A glutamate just past the end of a short strand marks the site on this bacterial mRNA interferase, which also takes in a glycine-containing loop and a helix face of mixed acidic and nonpolar residues. The binder is a nanobody, numbered sequentially along its chain. Every effect described here rests on how a computer model judges a predicted complex, and nothing is measured.

Target sequence: MLNSGDVVTLDLGPPSGREAGRRRPAVVVTAERLLETSPSVVHVVPLTTTLRGFGSEVAIEPDGSNGLRRPSAAQCQHVRAVSIDRVDRIVGNVGSIVLAEIRETLGLILDIPS

Starting nanobody: QVQLVESGGGVVQAGGSLRLSCAASGSIVRIFRMAWYRQAPGNVRRLVAAISLITNFANYEDSVRGRFTISRDNAENTVSLQMNSLKPEDTAIYYCNVFYPPKGRSDFTSSWGQGTQVTVSS

Folding the sequences together gives this model.
């Protein structure tokens, strides 16, 4: 059962380059109402530890609840749909403040009226 | 690196107000996010409010929404937390947290203040 704001590990397909497996953390941003329908597709924002301070990225401090070990950035410009089958495990949740930050940033990127 | 100085804590009666300030000292470093966390006795540190210094969006945990306001002050790299309608449940050590690029490094990092005590008596 996924909830909005969940931090998940994704299996993003075959490895490329020299790294084994392409497991990436990501934040589930699909609306809670839609998640309650058990959808086959969910919407995620990938996380990175490469922090650049772009307006399209949301900085996230590890806090024991979010499952992150290092300061990370949610790359809202890379929001994508993934099959639920690519969700490997849930490691935590970013909480309501960070989820709101991510959703506001997505709104700016997508030109959604506030 | 970046040193944070919190101020404004103290003892106040329920229903009262306090204003916390967090200043990053001696720096031309571009800070892009500032946040306030709080830690009550016997509990983990929790995020209370955050502001992006790039977008100026401010966000709050539900228990403080409408009572607390995070804002920039006139001074650069200074953020404040106006706390109104204080409740005994708001009693905690409040910590400032910032994200910034360390001098001479390409990666960003975060820093924490030492904390300021807020005590709300009933």
């Amino acid at each position: 059962m996924l909830n909005s704001g969940d931090v998940v590990t994704l299996d993003l397909g075959p490895p490329s380059g020299r790294e084994a497996g392409r497991r990436r953390p990501a934040v589930v941003v699909t609306a809670e109402r839609l998640l309650e329908t058990s959808p086959s597709v969910v919407h995620v924002v990938p996380l990175t530890t490469t922090l650049r301070g772009f307006g399209s990225e949301v900085a996230i401090e590890p806090d024991g609840s979010n499952g992150l070990r290092r300061p990370s950035a949610a790359q809202c410009q890379h929001v994508r749909a993934v099959s639920i089958d690519r969700v490997d495990r849930i490691v935590g949740n970013v909480g309501s403040i960070v989820l709101a930050e991510i959703r506001e940033t997505l709104g700016l990127i997508l030109d959604i009226p506030s | 690196q970046v040193q944070l100085v919190e101020s404004g804590g103290g003892v106040v009666q329920a229903g009262g107000s306090l204003r916390l300030s967090c200043a990053a000292s001696g720096s031309i470093v571009r800070i892009f996010r500032m946040a306030w966390y709080r830690q009550a006795p016997g509990n983990v540190r929790r995020l209370v409010a955050a502001i992006s210094l790039i977008t100026n969006f401010a966000n709050y945990e539900d228990s403080v929404r409408g009572r607390f306001t995070i804002s920039r002050d006139n001074a650069e790299n200074t953020v404040s937390l106006q706390m109104n309608s204080l409740k005994p449940e708001d009693t905690a050590i409040y910590y400032c947290n910032v994200f910034y690029p360390p001098k001479g490094r390409s990666d960003f990092t975060s820093s924490w203040g030492q904390g300021t005590q807020v005590t709300v008596s009933s």

That glutamate, target E61, meets CDR3 and framework W112 in the starting complex. CDR2 lies along the target helix from I97 to L108, while CDR1 reaches target G53 and E101. Each mutant is compared with the template, the best design up to that point.

F57I replaces a CDR2 phenylalanine that lies against target E104 and L108. The predicted effect is neutral, and the template stays. Isoleucine keeps only E104, while binder N97 gains a hydrogen bond to target E61 and binder F99 loses target I60 and P71. The aromatic ring appears dispensable.

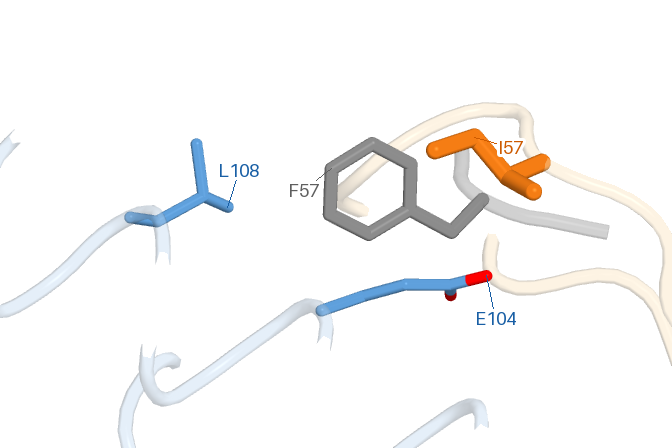
F57I beside target E104 and L108, with the old side chain in gray, the new one in orange and target residues in blue. These views use one predicted model apiece and draw its polar contacts as dashes; the text follows the consensus of the predictions, so the two can differ.

R33Y/F57Y/F108A alters all three CDRs: R33 forms a salt bridge with target E101, F57 touches E104 and L108, and F108 rests against L51 and G53. The mutant ranks far lower and is discarded. No reliable binding mode emerges. Losing the charge pair is a plausible cause, but the substitutions cannot be separated.

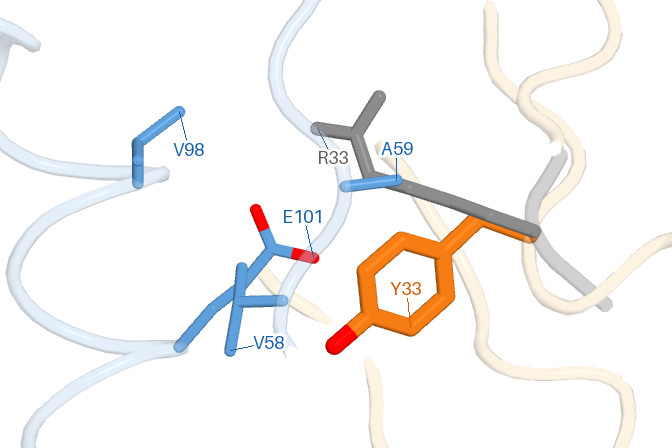
R33Y near target V58, A59, V98 and E101, with the mutant superposed on the template's pose.

F108I changes only the CDR3 residue that covers target L51 and G53. It is expected to enhance affinity greatly, and the mutant becomes the template. Isoleucine retains these contacts and adds a main-chain hydrogen bond with L51, while binder N97 now touches and hydrogen-bonds to target E61. The smaller, beta-branched side chain probably lets the two backbones approach and pair.

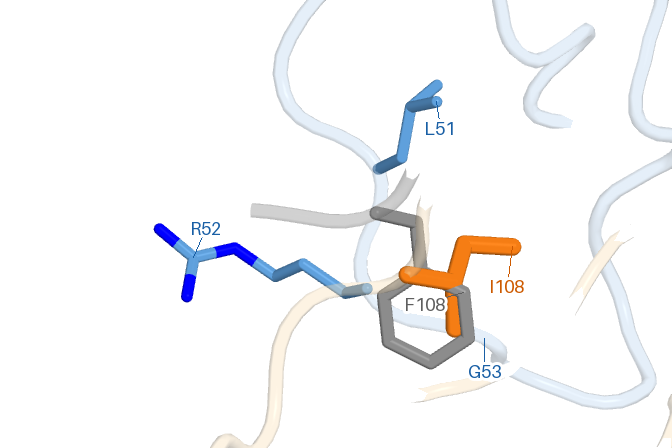
F108I with target L51, R52 and G53.

N59A truncates a CDR2 asparagine that contacts target I97 and A100 and hydrogen-bonds to E104. The ranking hardly moves, so N59 is retained. Alanine reaches only I97, but binder F57 picks up target A100 and E101, and binder W112 gains a hydrogen bond to E61. These gains may offset the loss.

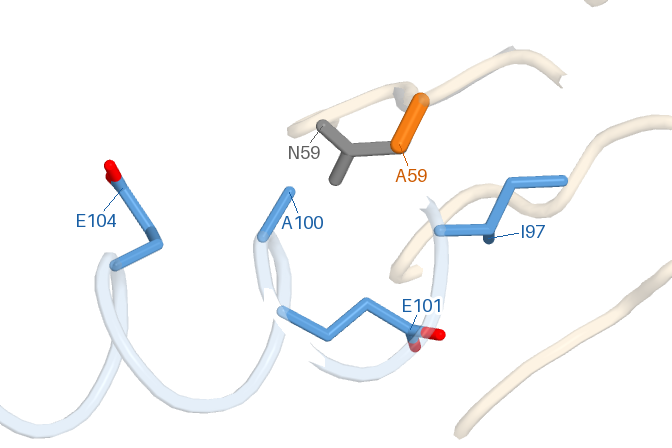
N59A with target I97, A100, E101 and E104.

In CDR3, S110P replaces a serine hydrogen-bonded to target E61. The substitution is computed to be strongly unfavorable and is dropped. Proline makes no stable contact, binder N97 also leaves E61, and binder T55 parts from target L108. Because the losses extend well beyond the substituted position, the rigid ring may be distorting the backbone at the base of CDR3.

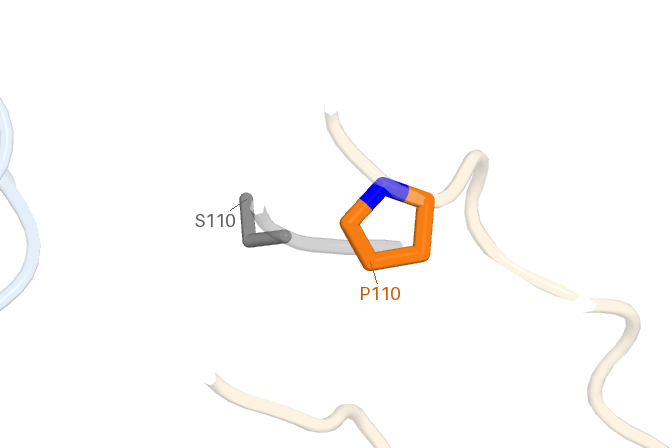
S110P, with the template superposed on the mutant's pose and no target residue near enough to draw.

T55E/N97L/S106Q affects the CDR2 contact with target L108, the CDR3 hydrogen bond from N97 to target E61, and a serine that grazes target R52. The predicted effect is strongly negative, leaving the template unchanged. The complex cannot be modelled with confidence. Leucine cannot hydrogen-bond through its side chain, and glutamate adds negative charge near an acidic helix, but neither is tested alone.

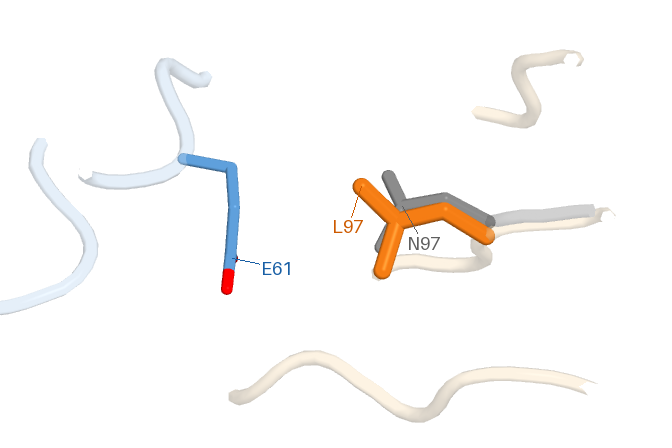
N97L beside target E61.

S110T adds a methyl group to the serine that bonds with target E61. This is expected to reduce affinity, and serine is kept. Threonine preserves the hydrogen bond and presses against E61 and P71, while binder N59 loses target A100. The extra bulk may nudge the nanobody out of position.

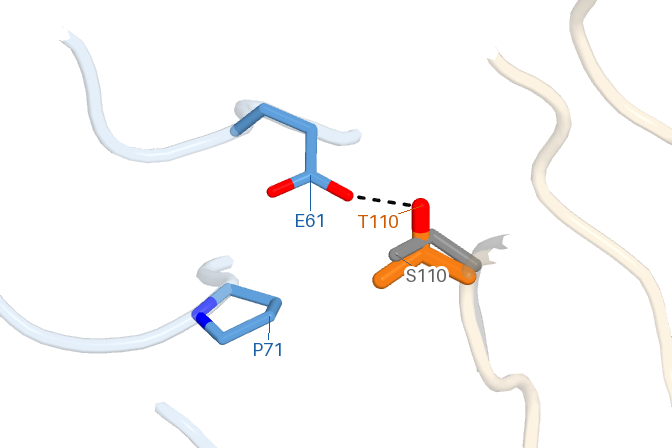
S110T with target E61 and P71.

I54V/F57I/S106D trims the CDR2 residues touching target G55 and E104 and puts an acid at the position that skims R52. The mutant ranks level with the template and is not adopted. V54 and I57 keep those partners, and binder F32 gains contact with target F54. D106 finds no steady partner, so the possible charge pair with R52 does not appear.

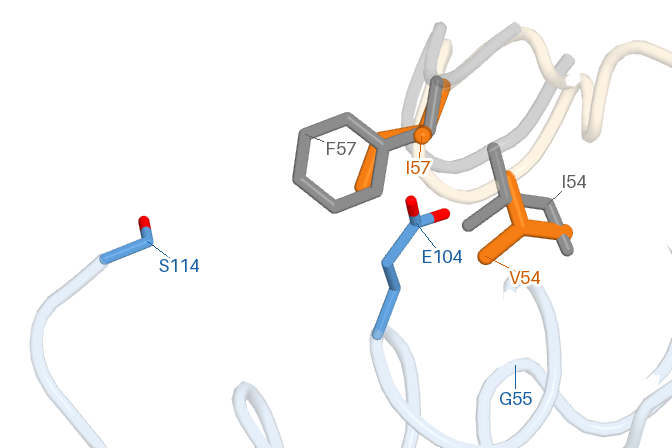
I54V and F57I with target G55, E104 and S114.

T55L enlarges the CDR2 threonine next to target L108. A large drop in affinity is predicted, and the substitution is rejected. Leucine keeps L108 and also reaches target G55 and T105, so the contacts do not explain the result. Threonine's compact shape or hydroxyl may matter to the conformation of CDR2.

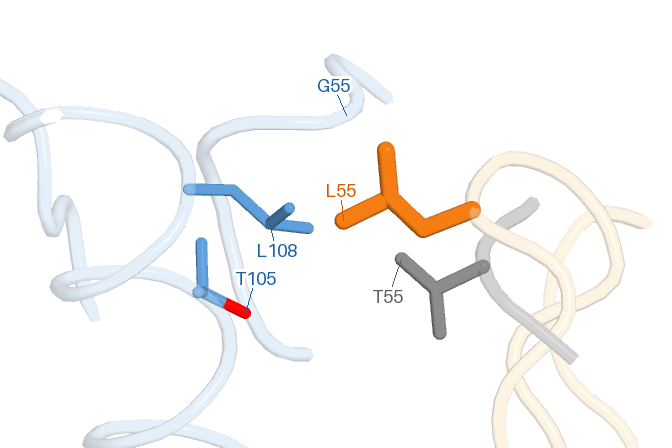
T55L with target G55, T105 and L108.

S110Y places an aromatic ring where serine hydrogen-bonds to target E61. This mutant ranks far below the template and is set aside. Tyrosine lies against E61 and P71, but neither it nor binder N97 hydrogen-bonds to the glutamate. Together with the proline and threonine results, this suggests little room at position 110.

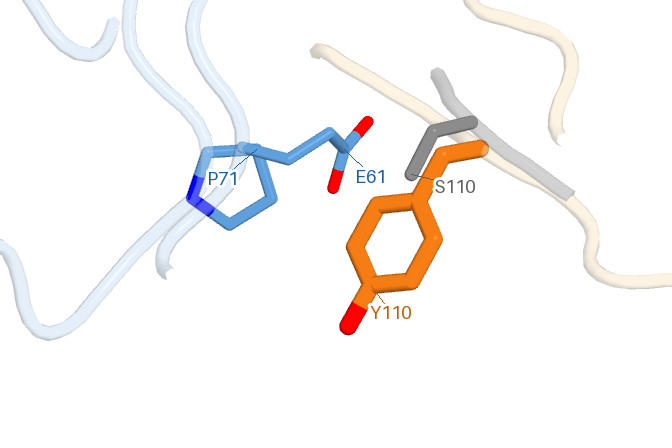
S110Y with target E61 and P71.

A50M lengthens a CDR2 alanine that lies just within reach of target I97 and E101. The predicted effect is negative, so alanine remains. Methionine contacts I97, V98 and E101, but binder T55 loses target L108 and binder I108 loses target G53. The longer side chain may act as a wedge, gaining local contact at the expense of more distant ones.

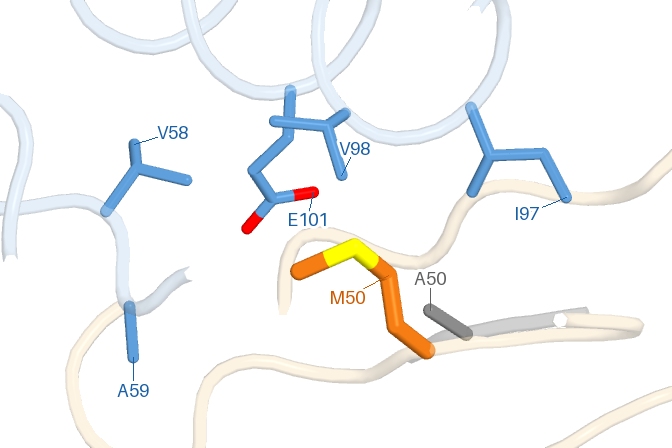
A50M with target V58, A59, I97, V98 and E101.

S52N/I54F/P101V combines a change at CDR2 I54, which touches target G55, with changes at CDR2 S52 and CDR3 P101, neither of which has a steady partner. The combination is computed to be favorable and becomes the template. Binder F54 spans target G55 and L108, N52 brushes E101, V101 stays clear of the target, and binder I108 gains R52. An aromatic ring bridging loop and helix is an attractive explanation, although no mutant isolates it.

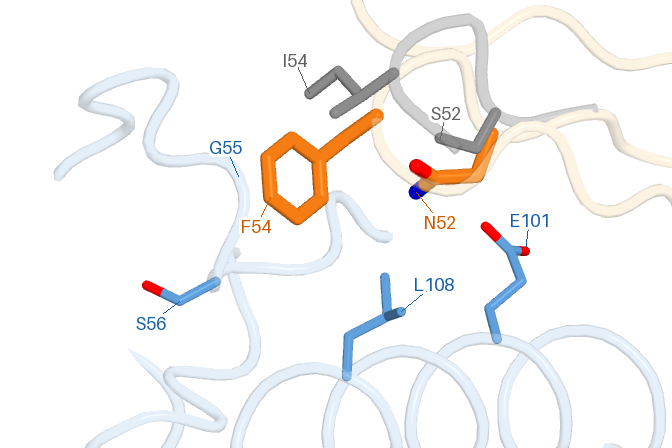
I54F and S52N with target G55, S56, E101 and L108.

S106T modifies a CDR3 serine that has no stable target contact in this template. No appreciable change in affinity is expected, and the template stands. Threonine is equally unengaged, consistent with a position outside the interface.

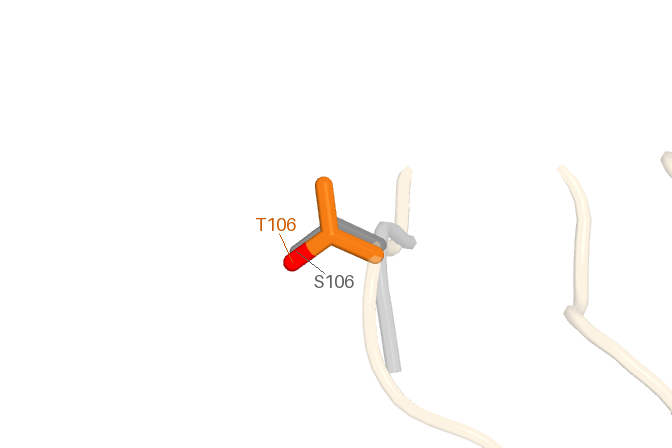
S106T, with no target residue near enough to draw.

F57I is now made in the current template, where the CDR2 phenylalanine touches only target E104. The two rank about equally, and phenylalanine stays. Isoleucine maintains that contact, and binder W112 gains a hydrogen bond to target E61. Either nonpolar side chain seems able to cover the hydrocarbon portion of E104.

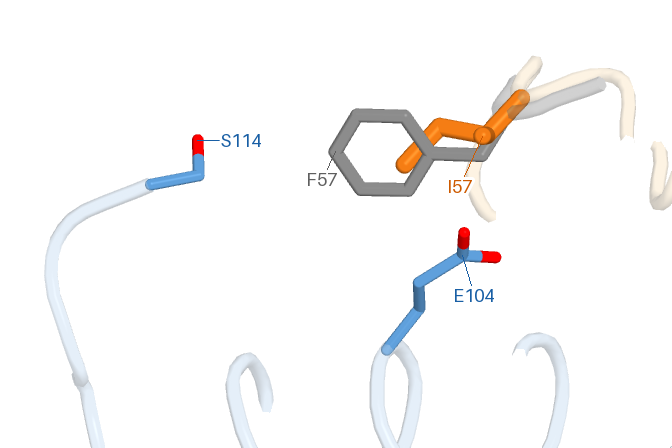
F57I with target E104 and S114.

F54A/T55Y/F99D replaces the CDR2 residues covering target G55 and L108, along with the CDR3 phenylalanine seated against target A59, I60, E61 and P71. It is computed to be highly unfavorable and is not carried forward. The model finds no dependable arrangement of the two proteins. Removing aromatic surface, crowding position 55 and placing an aspartate near E61 could each contribute.

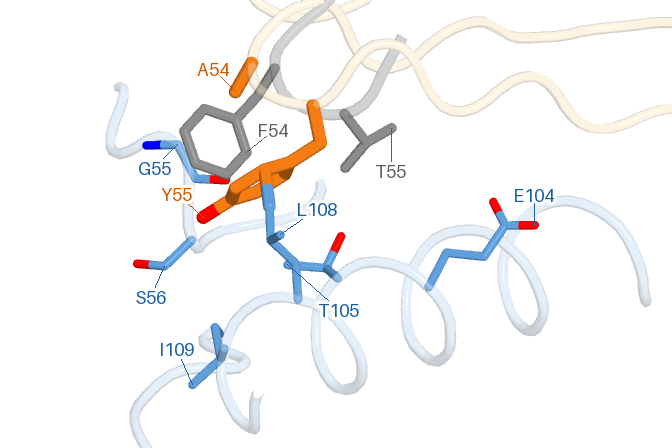
T55Y and F54A with target G55, S56, E104, T105, L108 and I109.

A50K/F57E/N97R introduces charges at A50, marginally in contact with target I97 and E101, at F57, against E104, and at N97, bonded to E61. The mutant ranks much lower and is abandoned. Its placement on the target is uncertain. Lysine and arginine might complement the nearby glutamates but could be too long, while E57 could be repelled by E104; the individual effects are unresolved.

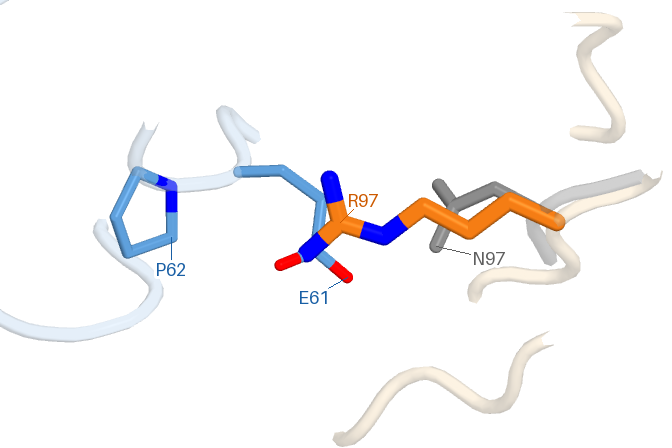
N97R near target E61 and P62, with the mutant superposed on the template's pose.

R33F substitutes the CDR1 arginine, which here forms a salt bridge with target E101, touches A59 and hydrogen-bonds to the A59 backbone. It is expected to reduce affinity sharply, and arginine is retained. No credible complex is obtained. Phenylalanine offers neither charge nor side-chain hydrogen bonds, so R33 probably anchors the nanobody between strand and helix, which also fits the result for the mutant containing R33Y.

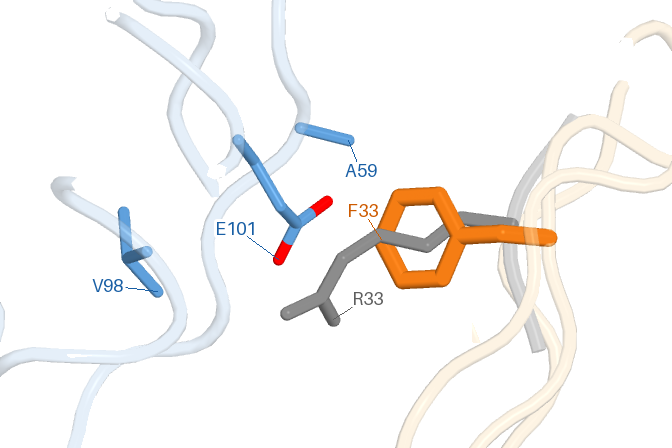
R33F near target A59, V98 and E101, with the mutant superposed on the template's pose.

D107P replaces a CDR3 aspartate in glancing contact with target L51. The predicted effect is positive, and this mutant becomes the template. Proline has no steady target contact, but CDR1 R30 gains a hydrogen bond to the backbone of target G53 as binder I108 withdraws from that glycine. The benefit is probably indirect, through a stiffer CDR3 or the removal of a negative charge.

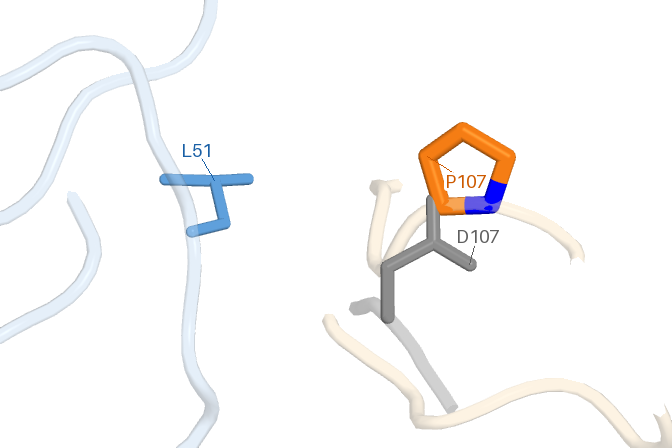
D107P beside target L51.

S110A removes the hydroxyl that bonds to target E61. The effect is computed to be negligible, and serine stays in the template. Alanine only skims E61. The hydrogen bond thus seems expendable, and the penalties for proline, threonine and tyrosine more likely reflect bulk or backbone constraint.

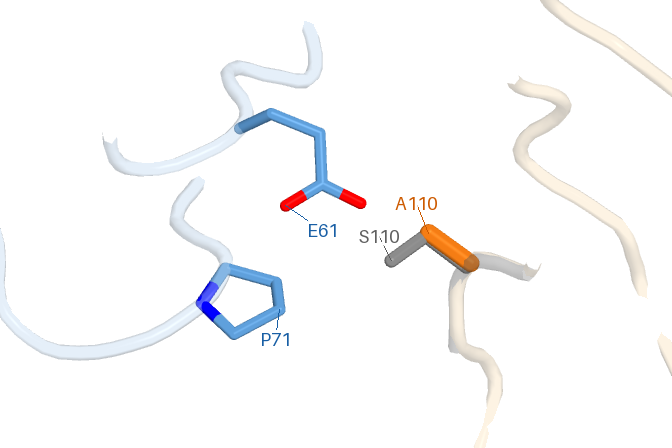
S110A with target E61 and P71.

The best design is S52N/I54F/P101V/D107P/F108I, which ranks far above the starting nanobody and has a confidently predicted interface.

Final nanobody: QVQLVESGGGVVQAGGSLRLSCAASGSIVRIFRMAWYRQAPGNVRRLVAAINLFTNFANYEDSVRGRFTISRDNAENTVSLQMNSLKPEDTAIYYCNVFYVPKGRSPITSSWGQGTQVTVSS

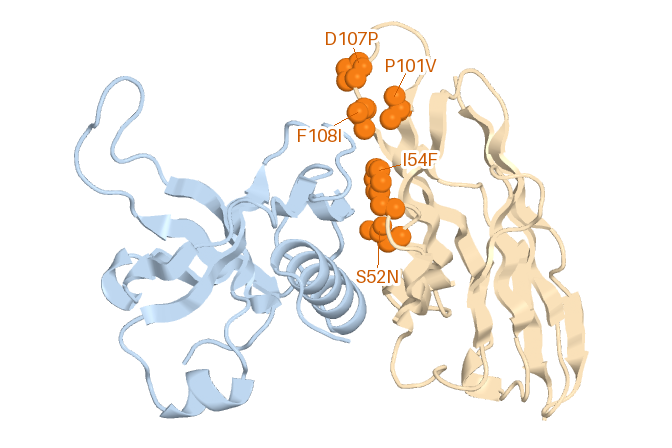
The whole final complex, with the target in pale blue, the nanobody in pale orange and side chains that differ from the start as orange spheres.

For this target, the predictions favor an arginine at binder position 33, pairing with target E101 and the A59 backbone, and isoleucine over phenylalanine at binder position 108, against target L51 and R52. Around target E61, the favored design has a hydrogen bond from binder N97 and aromatic contacts from F99 and W112, although none of these is tested singly. Binder position 110 needs to be small, with serine or alanine serving equally.

Along the target helix, the predictions favor a small alanine at binder position 50 and threonine at 55, with binder L47 against target I97. Binder F54, which covers the target loop from G53 to G55, is supported only as part of a combination, and proline suits binder position 107. There is latitude for isoleucine at 57, alanine at 59 and threonine at 106. The changes to avoid are an aromatic in place of R33, proline at 110, and extra bulk at 50, 55 or 110, where added contacts come with lower predicted affinity.